The target is a bacterial START-like domain-containing protein.

Target sequence: MSEKVKFTLEYEIRSSSKILYNYISQPNGLSEWFADDVKVKDQIFTFIWDDGEEQKAKMLSFKENKAVKFHWVDDEPYTYFELEIVKDELTNDVALVITDFALSENLKDRQMIWNVQIESLLNVIGA

Starting nanobody (VHH) binder, numbered sequentially along the chain: EVQLVESGGGLVQPGGSLTLSCAASGFTSSFSSRAWYRQAPGKKRELVAYILVNGNTDYMDSVKGRFTISRDNAKNSVYLQMNSLRAEDTAVYYCAKVTVVVLYVPNNEADYWGQGTLVTVSS

Folding the sequences together gives this model.
């Protein structure tokens, strides 16, 4: 049985760490780019898309202005996705580092999905 | 435009050490994940080590404990310190700028490549 592999994507984001953190950590922020609607009860985020798809993730951890980590509740226990904000101390450039898991044969599709979602984020924050 | 220029390759005896350097020019390469790949004659190019923008590093199993990747963002440079070199480390070494990193599955996808520097390990 194939196991999912960890992969990392990096995107340059023209935004402050504080603004970006709100978009990756809050339901009203995530609903602007990641999903069409986001509902939260306790630490369980329900992501809803217009095609009727609905998925639940548990927020495993967060670090204010730095990172949020989620686990899709129906996925393999060892998996997660993490959105981490990295600021270059020399240039003040900001990057969003995404860690995710997928089957090896699905890596390109997962990257393409992330690219589309991040493009939506960039449009919302005006970058 | 982004350019990656490797240096530091050469001939070295088994057990010896070399430091490879990769200087980048162009504005987009100063804040990016970087990797070293190598290609031995007749073999596929393989990922040797990477360093992410957040500072996280990893290595292929055969070089763990012997090789160290590092970078100096002020010089827009990445380094590969290679110690305890073995004959099987003989290869052309390429530095690369990467946005997707999967160490356990062969990955020849990089956004930009250098021209390579030859490392030969022989007595």

All structures and binding outcomes here are computed predictions, with no experiment behind them.

## Step 1: F31M and S33Y

The modeled complex suggests that F31M with S33Y loosens binding relative to the starting design, our first baseline. In the binder's CDR1, F31 rests against target V86, D88, D93, V94 and A95, while S33 hydrogen-bonds to target E10. The variant cannot be placed reliably, so its contacts are unknown. Losing a flat ring or crowding a small polar site could each be responsible.

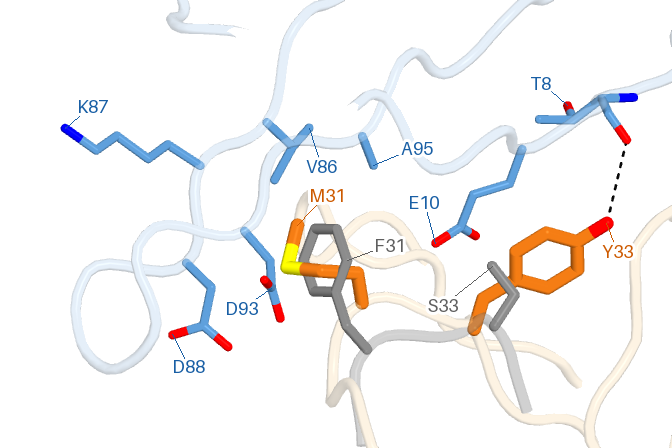
F31M and S33Y near target E10, V86, D88 and A95, with old side chains gray, new ones orange and target residues blue. Only one of the repeated predictions is pictured each time, with dashes for its possible hydrogen bonds; the text goes by what most predictions agree on, which may be fewer bonds.

## Step 2: S32K and N54T

With S32K and N54T applied, binding is presumably reduced. Binder S32 only grazes target E10, whereas N54 in CDR2 hydrogen-bonds to target E84. No dependable pose emerges, but the shorter threonine may be unable to reach that partner.

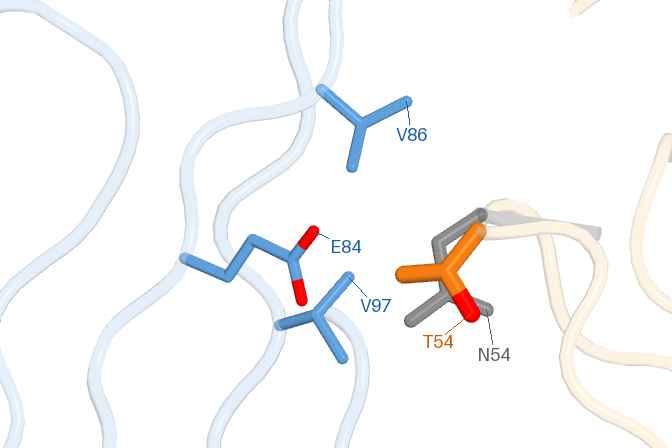
N54T beside target E84, V86 and V97.

## Step 3: S32N, V53H and V100N

Against the baseline, the combination of S32N, V53H and V100N likely loses on predicted binding. Binder V53 lies against target E10 and V86, and V100 in CDR3 against target L9 and Q111. The variant's placement is uncertain. Both valines become more polar, which may suit their hydrophobic neighbors poorly.

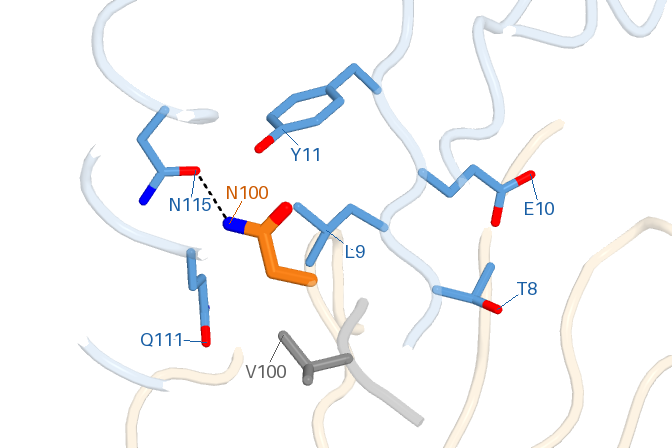
V100N near target T8, L9 and Q111.

## Step 4: S32N and Y104E

Introduced into the binder, S32N and Y104E give a predicted affinity that is improved. Binder Y104 has no consistent partner, but E104 settles against target V5, perhaps through the hydrocarbon part of its side chain. Position 32 gives up its faint contact with target E10.

Elsewhere, binder F31 gains target E12 and binder L52 gains target E10, while S33 loses a backbone hydrogen bond to that same glutamate. The new CDR3 contact is a plausible explanation, though neither substitution is tested alone. Both enter the baseline.

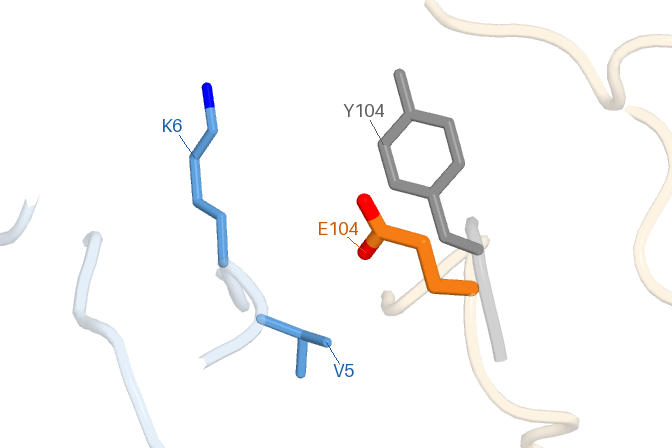
Y104E beside target V5 and K6.

## Step 5: F31Y and V100S

F31Y with V100S is predicted to weaken binding greatly. Baseline F31 touches target E12, D88, D93, V94 and A95, and V100 touches target L9 and Q111. The variant has no trustworthy pose. Each substitution adds a hydroxyl, which may be costly to bury without a hydrogen-bond partner.

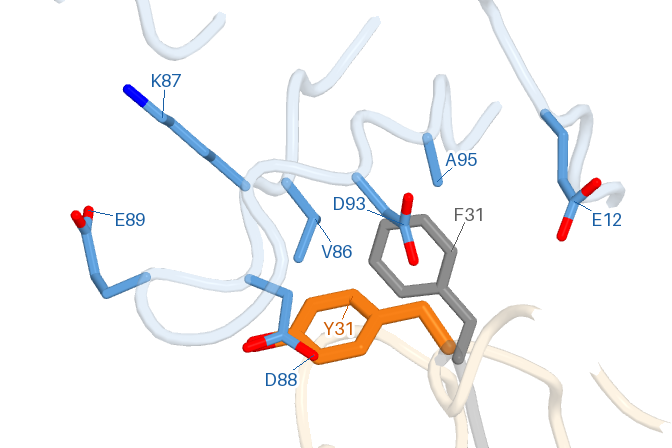
F31Y among target E12, D88, D93 and A95.

## Step 6: V53I, T57I and V102A

With V53I, T57I and V102A, modeled engagement with the target likely intensifies. Binder I53 keeps the valine's packing and backbone hydrogen bond with target E10, and touches target V97 in place of V86. Binder A102 stays against target F7 but lets go of L107. Position 57 has no lasting contact before or after.

A longer aliphatic group may fit better at 53 and a shorter one at 102, although their effects cannot be separated. All three substitutions are carried forward.

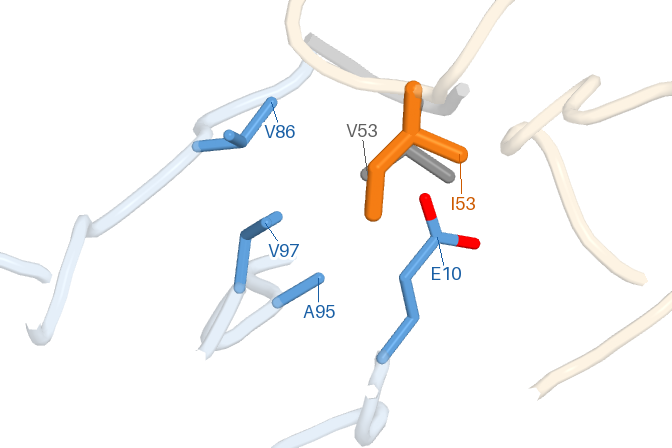
V53I near target E10, V86, A95 and V97.

## Step 7: S30G and F31M

The modeled complex suggests that S30G with F31M loosens binding versus the baseline. Binder S30 hydrogen-bonds to target D88, T91 and D93, whereas glycine, lacking the hydroxyl, merely brushes D88. M31 keeps most of the phenylalanine's neighbors, trading target E12 for D88. The lost hydrogen bonds are the most visible cost, but the missing ring may matter too.

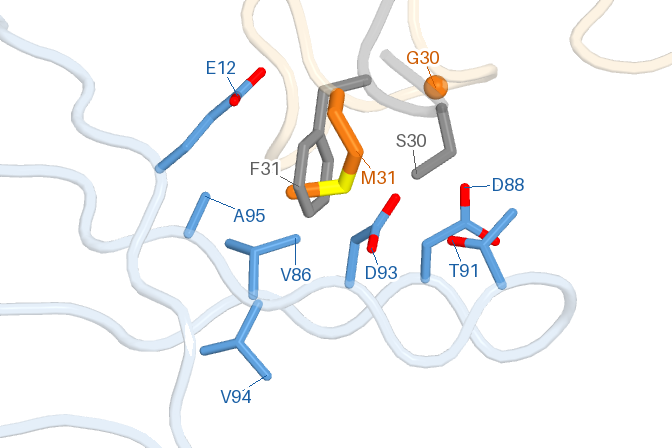
S30G and F31M near target D88, T91, D93 and A95.

## Step 8: F31I and V101L

With F31I and V101L applied, binding is expected to be sharply reduced. Binder I31 retains target D93, V94 and A95 and exchanges E12 for V86 and D88, while binder S29 loses its hydrogen bond to target E12. L101 preserves the main-chain hydrogen bond to target T8. These modest changes do not readily explain so large a drop.

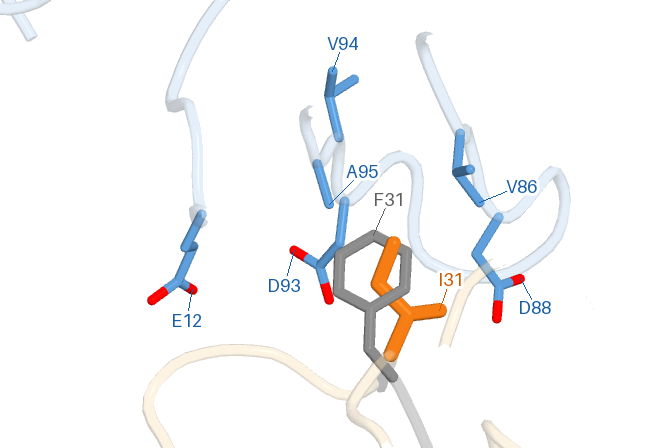
F31I among target E12, V86, D88, D93 and A95.

## Step 9: N54F and V101I

Against the baseline, N54F with V101I likely loses heavily on predicted binding. Phenylalanine cannot replace the polar side chain of binder N54, which hydrogen-bonds to target E84. Binder V101 bonds to target T8 through its backbone, as isoleucine could in principle. That casts suspicion on N54F, though there is no reliable pose to check.

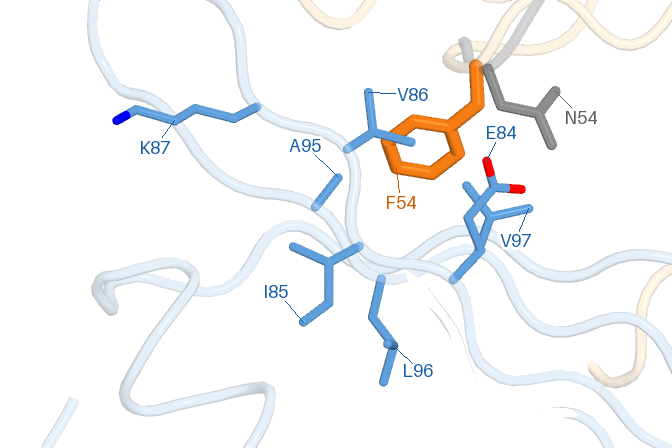
N54F near target E84, V86 and V97, with the variant laid onto the baseline pose.

## Step 10: T28G, T99S and A102V

Together, T28G, T99S and A102V give a computed affinity that is compromised. Binder position 28 has no stable contact either way, and S99 keeps the backbone pairing with target E10. V102 holds target F7 and regains L107, but binder V105 loses its own contact with that leucine. The two valines may compete for space, so a new contact need not be a net gain.

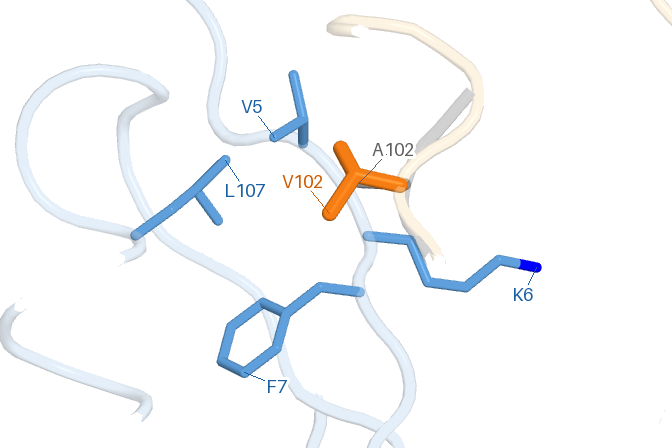
A102V near target F7 and L107.

## Step 11: S33N and A102F

S33N with A102F weakens predicted binding. Binder N33 keeps a hydrogen bond to target E10 and also presses against it, while F102 spans target F7 and L107. Binder S30, L52 and I53 pick up target T91, E10 and A95, respectively. The added contacts do not explain the loss, though the larger side chains may fit with some strain.

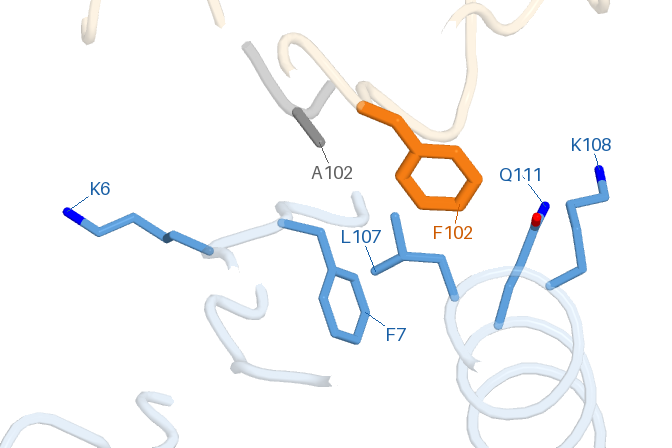
A102F near target F7, L107 and Q111.

## Step 12: N54W and V105Y

With N54W and V105Y, modeled engagement likely fades markedly. In the baseline, N54 hydrogen-bonds to target E84 and V105 leans on target L107. The variant finds no convincing placement, perhaps because these sites lack room for large rings.

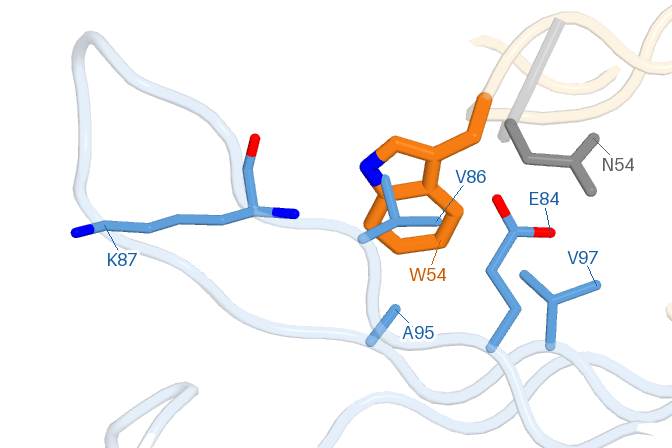
N54W near target E84, V86 and V97, with the variant overlaid on the baseline pose.

## Step 13: S29G and F31M

The modeled complex suggests that S29G with F31M loosens binding. Binder S29 hydrogen-bonds to target E12, whereas G29 only skims target D88, T91 and D93. M31 keeps target E12 and A95 but drops D93 and V94. Binder S30 also loses its hydrogen bond to target D93, although L52 regains target E10. CDR1 appears less firmly seated, possibly because both new residues are more flexible.

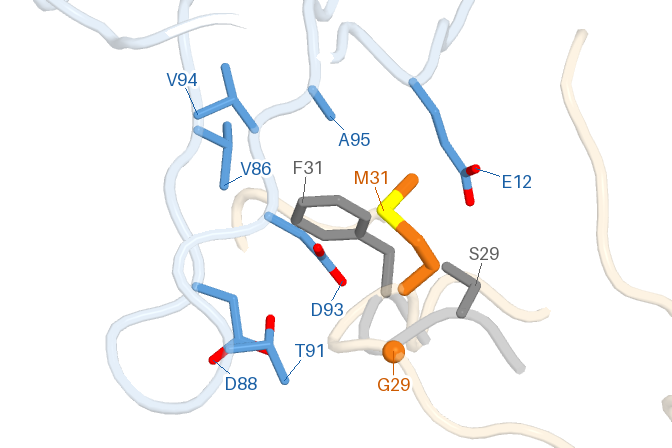
S29G and F31M near target E12, D88, D93 and A95.

## Step 14: N32S and V100A

With N32S and V100A applied, binding is predicted to be greatly enhanced. Binder position 32 returns to serine, still without a steady partner. Where V100 sits snugly against target L9 and Q111, A100 only lightly touches them and T8. Binder F31 gains target V86 and K87 and leaves E12, while S29 and S30 lose their hydrogen bonds to target E12 and D93, respectively.

The contacts alone do not account for the size of the gain. One reading is that alanine lets the binder settle differently without the polarity of the asparagine or serine tried earlier at 100. Both substitutions join the baseline.

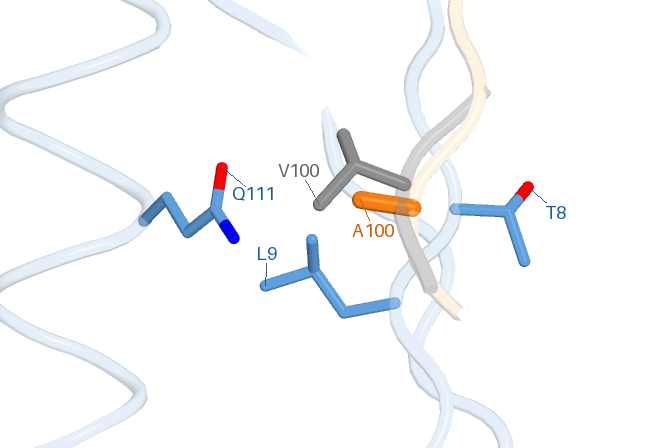
V100A beside target T8, L9 and Q111.

## Step 15: F31H, L52Y and N54F

Against the baseline, the set of F31H, L52Y and N54F likely loses by a wide margin on predicted binding. Binder F31 nestles among target V86, K87, D88, D93 and A95, L52 meets target T8, and N54 bonds to target E84. With no credible pose, we can only infer that a more polar ring at 31, extra bulk in CDR2, or both fit poorly.

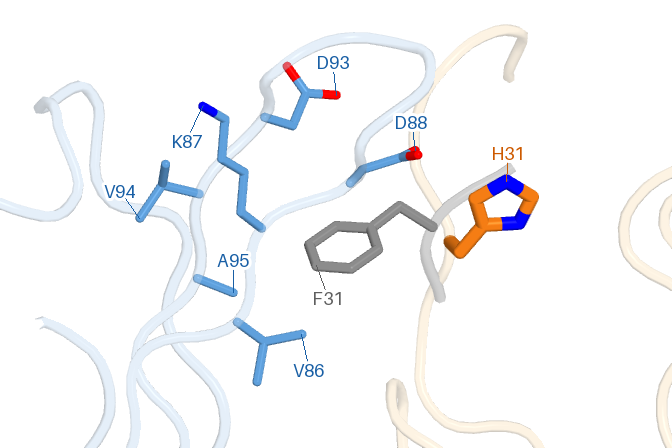
F31H near target V86, K87, D88 and A95, with the variant laid onto the baseline pose.

## Step 16: I53V and A102V

Introduced together, I53V and A102V give a predicted affinity that is severely compromised. Binder V53 keeps target E10 and V86 but no longer reaches V97. V102 adds target L107 to F7, and binder S33 regains a backbone hydrogen bond to target E10.

This reverses step 6 except for T57I, so it supports the value of I53 and A102 as a pair, without showing which matters more.

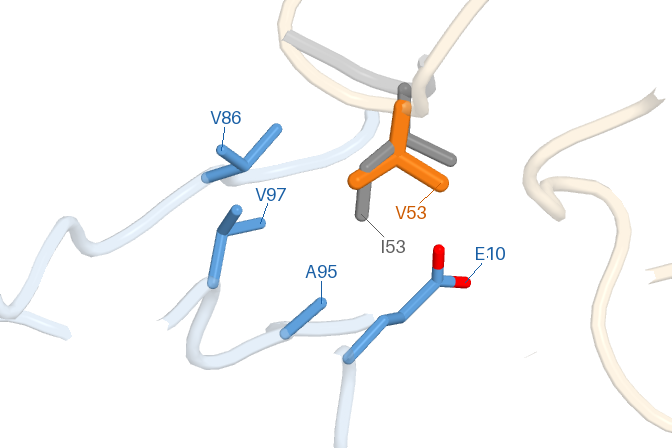
I53V near target E10, V86 and V97.

## Step 17: F31N and I53Y

F31N with I53Y is predicted to weaken binding substantially. The broad footprint of binder F31 shrinks to packing and a backbone hydrogen bond with target D88. Y53 keeps target V86 and gains A95 but loses E10 and V97, and the binder's pose shifts. A new hydrogen bond apparently cannot repay the loss of well-fitted nonpolar surface.

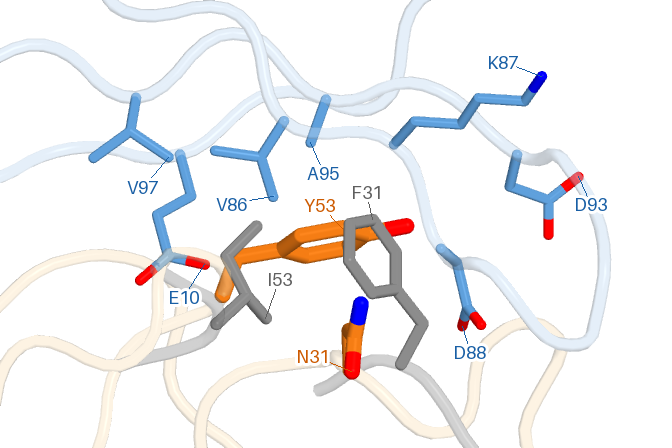
F31N and I53Y among target E10, V86, D88, A95 and V97.

## Step 18: L52T, N54Y and V101T

With L52T, N54Y and V101T, modeled engagement likely falls steeply. Binder L52 and V101 meet target T8, through packing and a backbone hydrogen bond respectively, and N54 bonds to target E84. Like every variant that replaces N54, this one has no secure pose, which suggests that the asparagine matters even though it never changes alone.

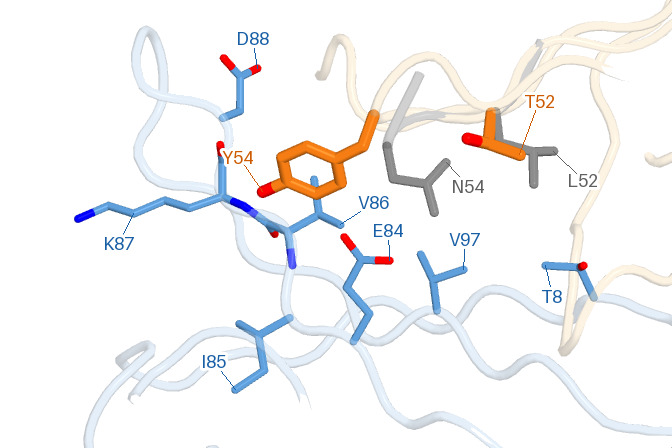
L52T and N54Y near target T8, E84 and V86, with the variant overlaid on the baseline pose.

## The resulting design

The best design is the one from step 14, which differs from the start by V53I, T57I, V100A, V102A and Y104E. Its predicted binding is far better than the starting design's, and its interface is modeled with confidence.

Final sequence: EVQLVESGGGLVQPGGSLTLSCAASGFTSSFSSRAWYRQAPGKKRELVAYILINGNIDYMDSVKGRFTISRDNAKNSVYLQMNSLRAEDTAVYYCAKVTAVALEVPNNEADYWGQGTLVTVSS

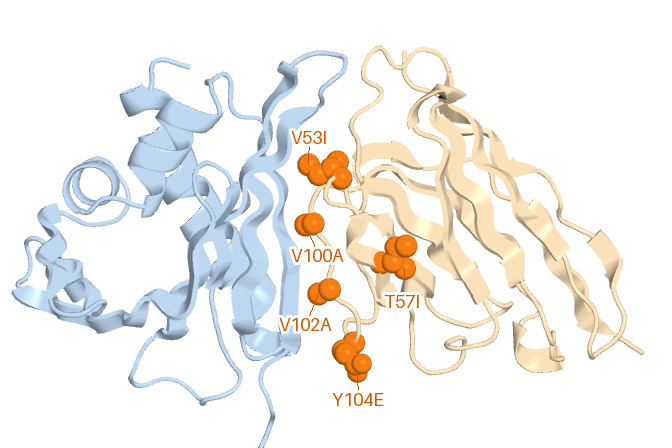
The whole final complex, with the target pale blue, the binder pale orange and side chains that differ from the start as orange spheres.

## What this target wants

Because substitutions always come in groups here, preferences at single positions are inferences. In CDR1, the predictions favor phenylalanine at 31, against target V86, K87, D88, D93 and A95, and a small hydrogen-bonding serine at 33 for target E10. In CDR2, they favor leucine at 52 against target T8, isoleucine at 53 reaching target E10, V86 and V97, and asparagine at 54 for target E84.

In CDR3, the favored arrangement pairs the backbones of binder T99 and V101 with target E10 and T8. It has small, nonpolar alanines at 100 and 102, the latter against target F7, with E104 against target V5 and V105 against target L107.

The predictions argue against replacing binder F31 or N54, introducing aromatic rings at 52 to 54, putting glycine at 29 or 30, making 100 polar, or enlarging 33 or 102. Overall, they favor side chains sized to their sites over those that simply touch more of the target.